Fitting a nanobody to a DUF305 protein

How can a binder grip a surface that mixes small hydrophobic side chains with polar ones? Alanine, valine and leucine offer close packing, while glutamine and serine need hydrogen-bond partners when they give up water. A largely helical site on a DUF305 domain-containing protein from Caenibius poses this problem to a 114-residue nanobody. All structures and binding effects here are computed, not measured.

Target sequence: MNCTPVRPAFISLTLLAGLTACTSTSDRYPSLAIRDAERAYASGAFDSHPTPPPAPVELSAALVQKLSQLQGQAQQAHHAFLAAAPRTRTLVNSARGSAIASDSWVAAQIGISGLEAHRNRAMVAMADLDALLLQTEIEGGAREAVQQAHTAVDSMIHEEDSVLSSLKGQLQQ

Starting nanobody: QVQLVESGGGLVQAGGSLRLSCAASGSLSSSSIMGWYRQAPGKQRELVAAIATNGYTAYADSVKGRFTLSRDNAKNTVYLQMNSLKPEDTAVYYCNVFDRGNYWGQGTQVTVSS

In silico complex, binder last:
């Protein structure tokens, strides 16, 4: 049984009624319907009620607070990474040339794993910043700030990756 | 690196006014956000007001209509005019700059006596 073959010539447009899905021009308006919801307004509420005043020039307070929290989380993780890096570097230097699973090699690996844990906390903030970029691309004023935060945290993570790559390479010598 | 210099705090009676200012040193990008947070004893730091270079502002609900934030982009300075002050506005007020990093001032005490 073929559900698609229906595309008669005079309605070349298809049915995808399925459409469908697509189509969804449904009139379900959105809510139109909307009455609810603001839906009412899709039905012409504009005409039956005074034109709303122009939207004020606003920044989302929730977004500004979230950006501060995420940047702070990334900075905290980065500072913890940098604070732990000198000791881990000492452990790696002491373990150069040691056999795998020797005590000194294990101590160096534990140090490296500790640095990776700090980096992973910064990555959590990065993931949330990625999500915010999708939400704020149309919000006034804040989109550039989210982009800046993303770039700043990305720079922290690249620095951390460089340190980790160097330490891991030294330990494998 | 951005350094922030705050001024204008102090003691005032309820119903009074104060004006805080904060000047940022160094270059700020066109996407920077400047503003103020506050922290009362025993509470978490909360946003008071923020303003982008294009003039878009955010205010905490508790200060809307009483506080006005303005920004001078040429001086990298932000001003918070606080009117109709209430005892619950008592806090340390921190200047904040969000510009490829999150920079904080040392804080200035605002005390509103009843």
């Amino acid at each position: 049984m073929n559900c698609t073959p229906v595309r008669p010539a005079f309605i070349s447009l298809t049915l995808l009624a399925g459409l469908t899905a697509c189509t969804s021009t449904s009139d379900r308006y959105p809510s139109l319907a909307i009455r609810d919801a603001e839906r009412a307004y899709a039905s012409g509420a504009f005409d039956s009620h005074p034109t709303p005043p122009p939207a004020p020039v606003e920044l989302s307070a929730a977004l500004v607070q979230k950006l501060s929290q995420l940047q702070g989380q990334a900075q905290q993780a980065h500072h913890a990474f940098l604070a732990a890096a000198p000791r881990t570097r000492t452990l790696v230097n002491s373990a150069r040339g040691s056999a795998i699973a020797s005590d000194s090699w294990v101590a160096a690996q534990i140090g490296i794993s500790g640095l990776e844990a700090h980096r992973n906390r910064a990555m959590v903030a990065m993931a949330d910043l990625d999500a915010l970029l999708l939400q704020t691309e149309i919000e006034g004023g804040a989109r550039e700030a989210v982009q800046q935060a993303h770039t700043a945290v990305d720079s922290m993570i690249h620095e951390e990756d460089s340190v980790l790559s160097s330490l891991k390479g030294q330990l494998q010598q | 690196q951005v350094q922030l210099v705050e001024s204008g705090g102090g003691l005032v009676q309820a119903g009074g006014s104060l004006r805080l200012s904060c000047a940022a040193s160094g270059s700020l990008s066109s996407s920077s956000i400047m503003g103020w947070y506050r922290q009362a004893p025993g509470k978490q730091r909360e946003l008071v007001a923020a303003i982008a270079t294009n003039g878009y502002t955010a205010y905490a609900d508790s200060v809307k209509g009483r506080f006005t934030l303005s920004r001078d982009n040429a001086k990298n300075t932000v001003y918070l005019q606080m009117n109709s002050l209430k005892p619950e506005d008592t806090a340390v007020y921190y200047c904040n700059v969000f510009d490829r990093g999150n920079y904080w001032g040392q804080g200035t005490q605002v005390t509103v006596s009843s």

Each step alters the running best, and substitutions carry forward only when they improve on it. Target residues are always marked as such. All others belong to the nanobody, whose binding loops are CDR1, CDR2 and CDR3.

Step 1. What does A58Y do in CDR2?

Result: Predicted affinity is lower. A58 rests against target L59 and A61, whereas the tyrosine variant cannot be placed reliably. The ring may be hard to accommodate in this particular design.

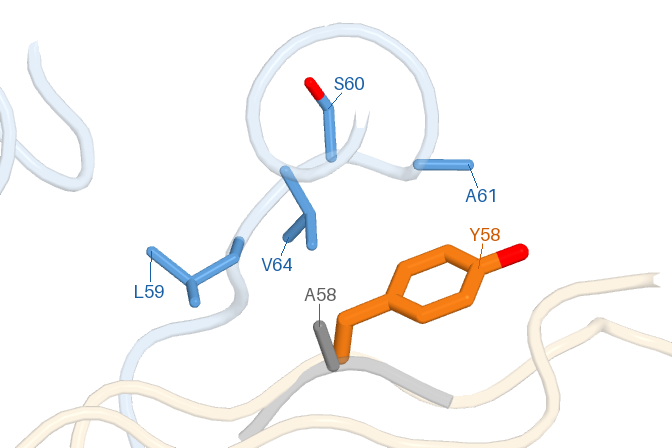
A58Y is shown with the old side chain gray, the new one orange, and target L59, S60, A61 and V64 blue. Here and below, any dashes link polar atoms that lie close in one sampled model; the discussion ignores those that don't recur across predictions.

Step 2. How does Y56S, in the same loop, fare?

Result: The modelled interface improves, and Y56S joins the running best. Tyrosine lies against target V57, L59, G140 and G141. Serine gives up the glycines, keeps the other contacts and hydrogen-bonds to the backbone of target V57. An exposed loop backbone may suit a short polar partner better than a ring.

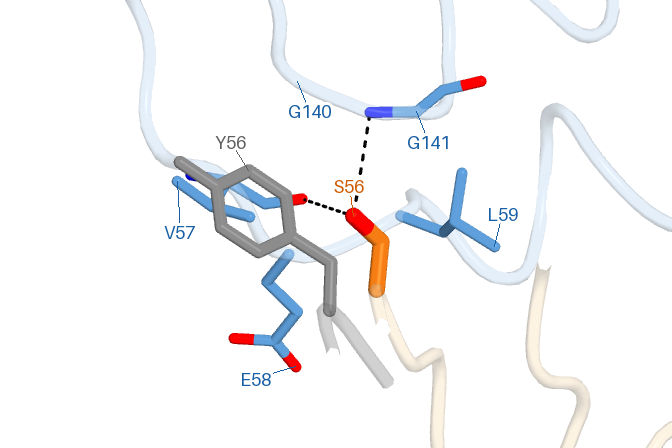
Y56S is shown with target V57, L59, G140 and G141.

Step 3. With S56 in place, what does A58Y do?

Result: The predicted effect is strongly negative. Alanine's packing on target L59 and A61 again gives way to an uncertain binding arrangement, so S56 is not enough to make tyrosine acceptable.

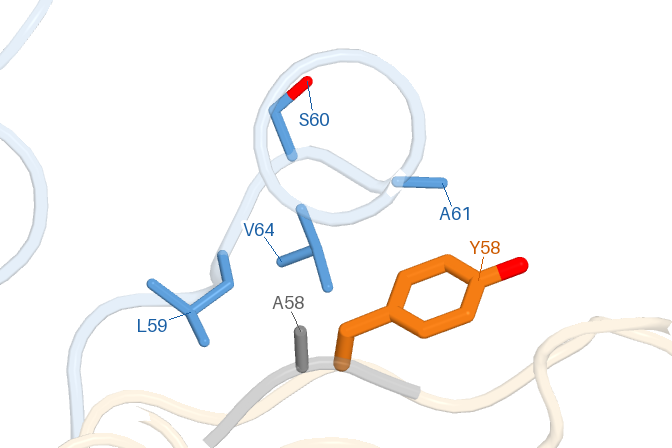
A58Y appears beside target L59, S60 and A61.

Step 4. What follows from R100K in CDR3?

Result: Predicted affinity is essentially unchanged, so R100 stays. Arginine only grazes target Q71 and Q148, while lysine packs against the latter. Both are long and positively charged, which may make them interchangeable here.

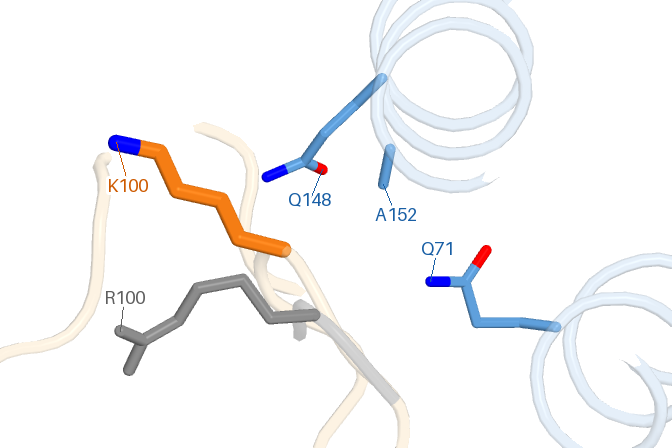
R100K is drawn with target Q71, Q148 and A152.

Step 5. What about T57I in CDR2?

Result: It is predicted to be harmless, but is not kept. Backbone hydrogen bonding with target L59 fades to a light touch, and nanobody K64 loses its salt bridge to target E58. Neither interaction seems decisive.

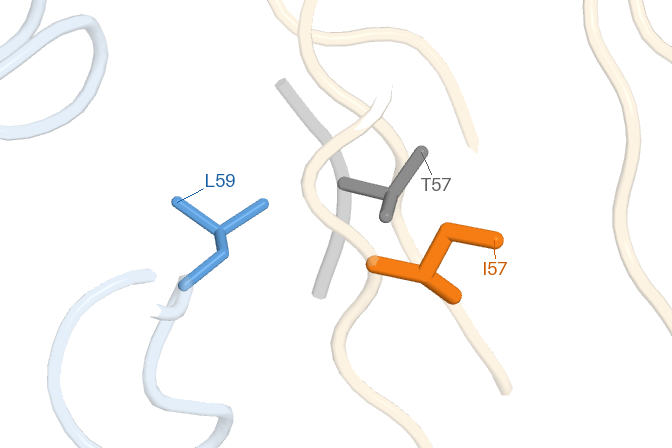
T57I appears beside target L59.

Step 6. How does A58M compare with the running best?

Result: This is a much poorer predicted binder. Alanine's fit against target L59 and A61 is replaced by no dependable pose. Methionine is flexible, so the difficulty in this design may be bulk rather than ring shape.

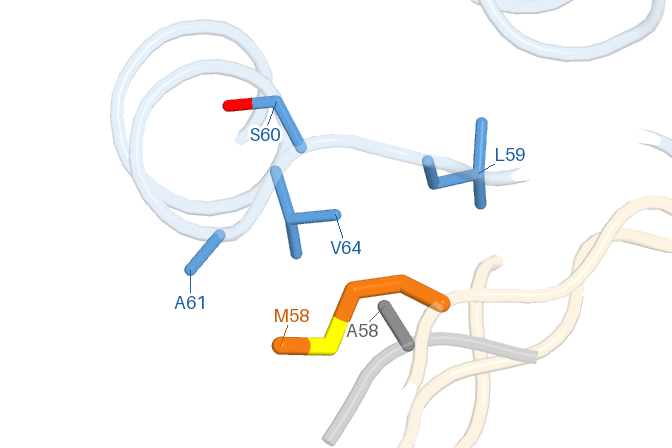
A58M is shown with target L59, A61 and V64.

Step 7. What happens with the CDR2 pair A50F/T57I?

Result: The modelled interface deteriorates sharply. Beforehand, A50 brushes target V64 and T57 bonds to the backbone of target L59; afterwards, placement is uncertain. Since T57I alone is neutral, suspicion falls on crowding by phenylalanine.

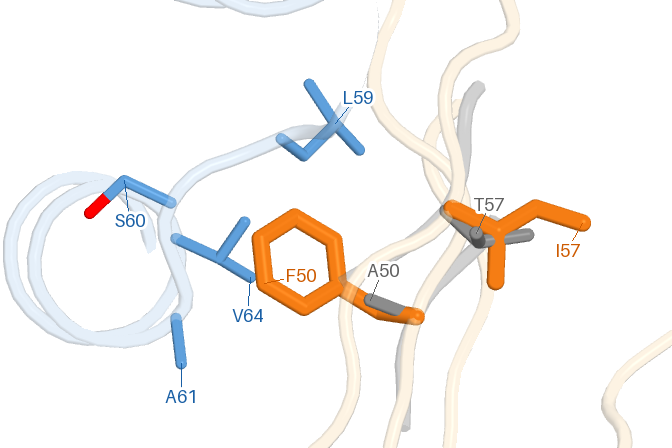
A50F/T57I is laid onto the earlier pose, beside target L59, A61 and V64.

Step 8. What does S32H do in CDR1?

Result: Predicted affinity is far lower. S32 has no stable target contact, and the variant has no trustworthy pose, so contacts do not explain the loss. Histidine might disturb the loop's shape.

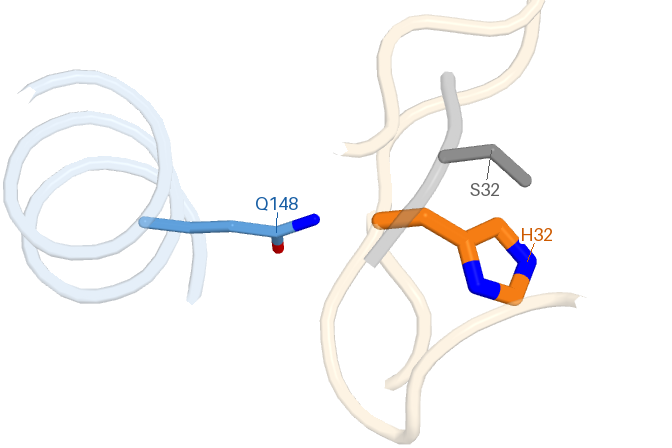
S32H is drawn with target Q148.

Step 9. And S31G, next door?

Result: The predicted effect is positive, and S31G carries forward. Serine packs against target Q148, whereas glycine hydrogen-bonds to it through the backbone, as F98 now does too. Losing the side chain may let the loop approach more closely. Elsewhere, A58 gains contact with target S60, L47 loses its bond to target Q65, and S56 and T57 loosen their hold on target L59.

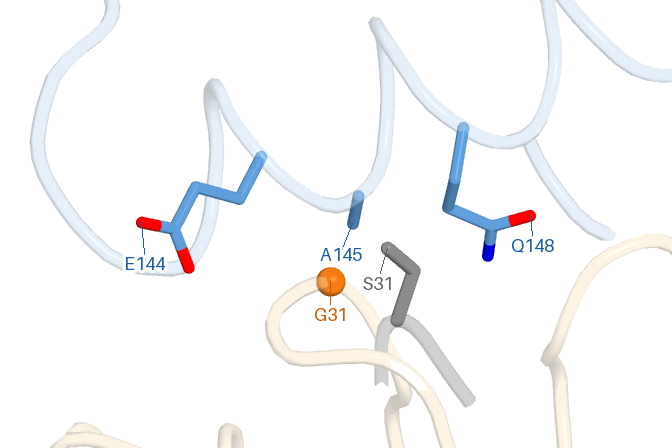
S31G is shown with target E144, A145 and Q148.

Step 10. How does T57I behave alongside G31?

Result: Predicted affinity holds about level, and T57 stays. Either residue only skims the target loop around L59. S30 gains a hydrogen bond to target E144, while the contacts just gained by A58 and F98 disappear.

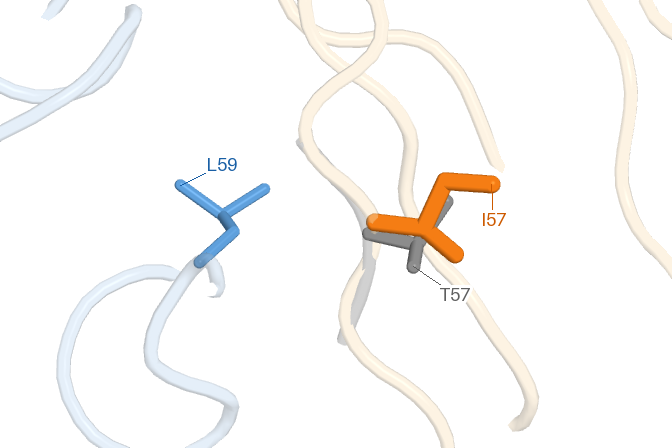
T57I is drawn next to target L59.

Step 11. What comes of S30R/R100V, spanning CDR1 and CDR3?

Result: The predicted effect is neutral, and neither is kept. R30 packs against target E144, which serine hardly reaches. Backbone bonding at position 100 moves from target Q148 to target Q71, which D99 also engages. F98 loses its bond to target Q148, and N102 its bond to the backbone of target S68. Gains and losses may cancel.

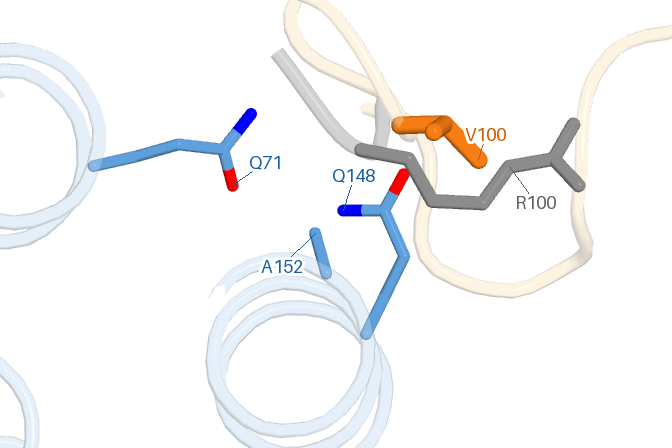
R100V is shown with target Q71, Q148 and A152.

Step 12. What does N102K do in CDR3?

Result: It is predicted to be very harmful. N102 hydrogen-bonds to the side chain and backbone of target S68, and through its own backbone to target Q75. The lysine variant finds no reliable placement, perhaps because a long, charged side chain fits poorly where the compact amide sits.

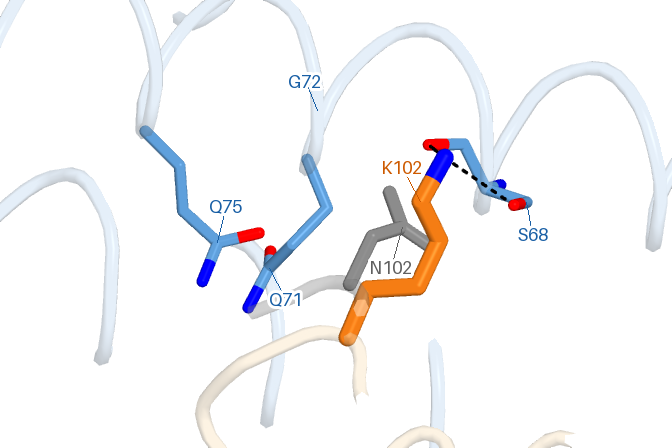
N102K appears with target S68, Q71 and Q75.

Step 13. How does I51P in CDR2 fare?

Result: Predicted affinity is much lower. I51 scarcely meets target L59, yet the variant's binding geometry is unresolved. Proline restricts the backbone and removes its amide hydrogen, so it may distort the base of the loop.

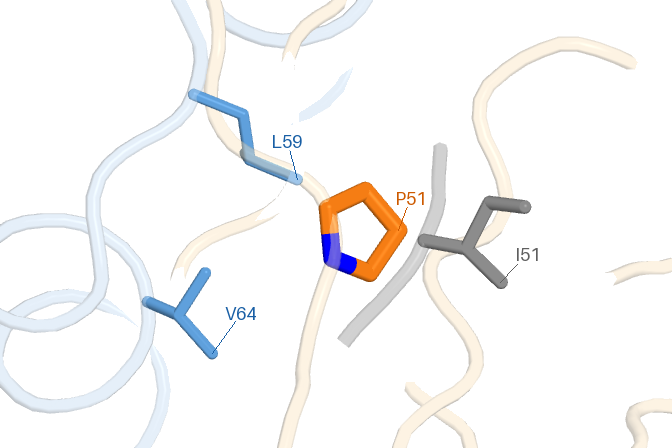
I51P is laid onto the earlier pose, near target L59 and V64.

Step 14. What is the effect of F98L in CDR3?

Result: The variant is a better predicted binder and becomes the running best. Phenylalanine contacts target L67, S68, Q71, Q148 and A149. Leucine keeps only target L67 and S68, while the G101 backbone gains a bond to target Q71. A smaller hydrophobic residue may let CDR3 settle against that helix.

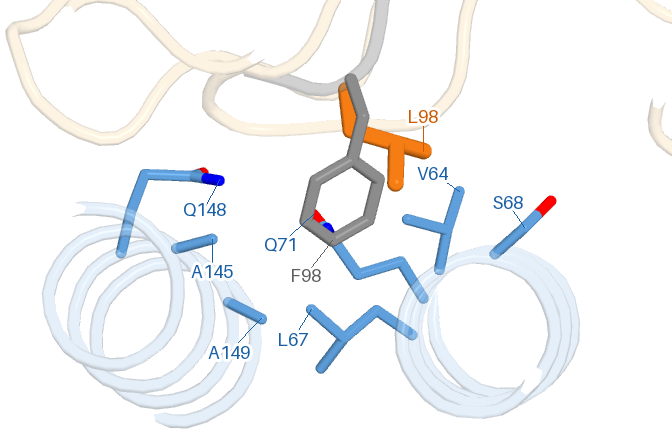
F98L is shown with target L67, S68, Q71, Q148 and A149.

Step 15. What happens with A58Y/G101L, in CDR2 and CDR3?

Result: The pair is predicted to be helpful, and both carry forward. Y58 packs against target L59 and A61, where alanine meets target L59 and S60. L101 trades glycine's backbone bond to target Q71 for packing against target Q75. S29 and G31 gain bonds to target Q148 as R100 loses its own, and G31 also bonds to the backbone of target A145. Neither substitution can take sole credit: tyrosine's earlier failures suggest that it depends on G31, L98 or L101.

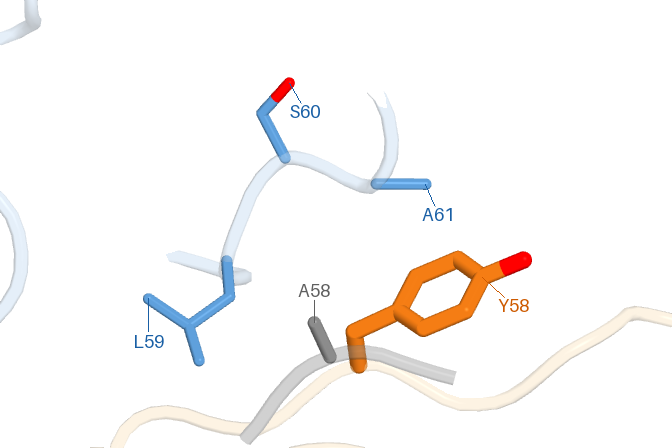
A58Y is drawn with target L59, S60 and A61.

Step 16. What does the charge reversal R100D do?

Result: The modelled interface deteriorates greatly. The R100 backbone bonds to target Q71, but aspartate makes no lasting contact and the nanobody sits differently. Lysine and, within a pair, valine are tolerated in earlier designs, so aspartate itself seems a likelier cause than the loss of arginine.

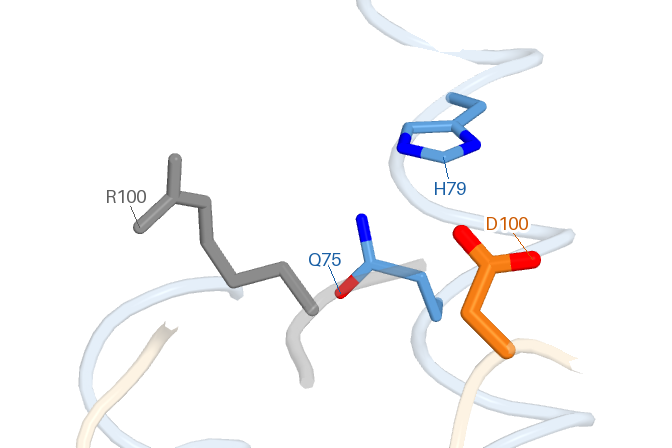
R100D is shown with the old binder laid onto the new pose, near target Q75 and H79.

Step 17. How does N102S compare?

Result: Predicted affinity is about the same, so N102 stays. Serine loses the hydrogen bonds to target S68 but retains the contacts with target Q71 and Q75, while L101 reaches target M156. The lost bonds therefore appear dispensable here.

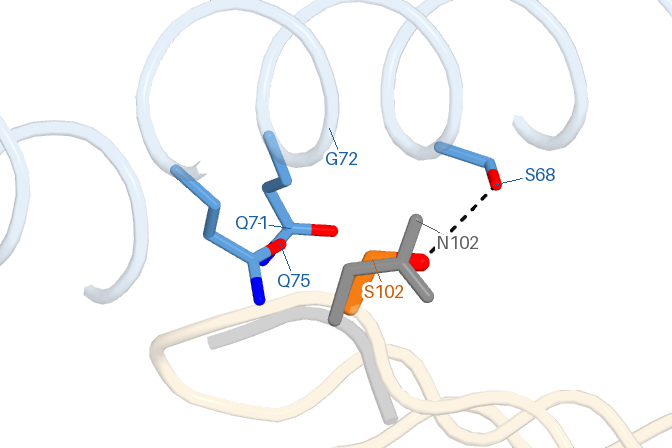
N102S appears with target S68, Q71 and Q75.

The overall best design carries S31G/Y56S/A58Y/F98L/G101L. Its predicted affinity is far higher than the starting nanobody's, and its interface is modelled with confidence.

Final sequence: QVQLVESGGGLVQAGGSLRLSCAASGSLSSGSIMGWYRQAPGKQRELVAAIATNGSTYYADSVKGRFTLSRDNAKNTVYLQMNSLKPEDTAVYYCNVLDRLNYWGQGTQVTVSS

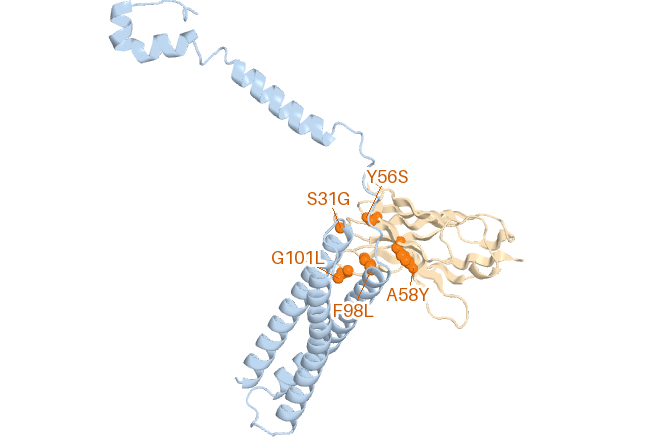
The final complex shows the target in pale blue and the nanobody in pale orange, with substituted side chains as orange spheres.

What does this target want from a binder? The predictions favor a hydrophobic core of modest side chains, with I33, L47, A50 and L98 gathered around target V64, and leucine preferred to phenylalanine at 98. Around that core they favor hydrogen bonds: serine at 56 for the backbone of target V57, S29 and glycine at 31 for target Q148, and the CDR3 backbone for target Q71 and Q75. Position 102 suits a compact polar residue, either asparagine or serine, while 57 accepts threonine or isoleucine.

Tyrosine at 58, against target L59 and A61, is favored only in the design that also has G31, L98 and L101; in earlier designs, alanine does better than bulkier residues. The predictions disfavor histidine at 32, proline at 51, aspartate at 100, lysine at 102 and probably phenylalanine at 50.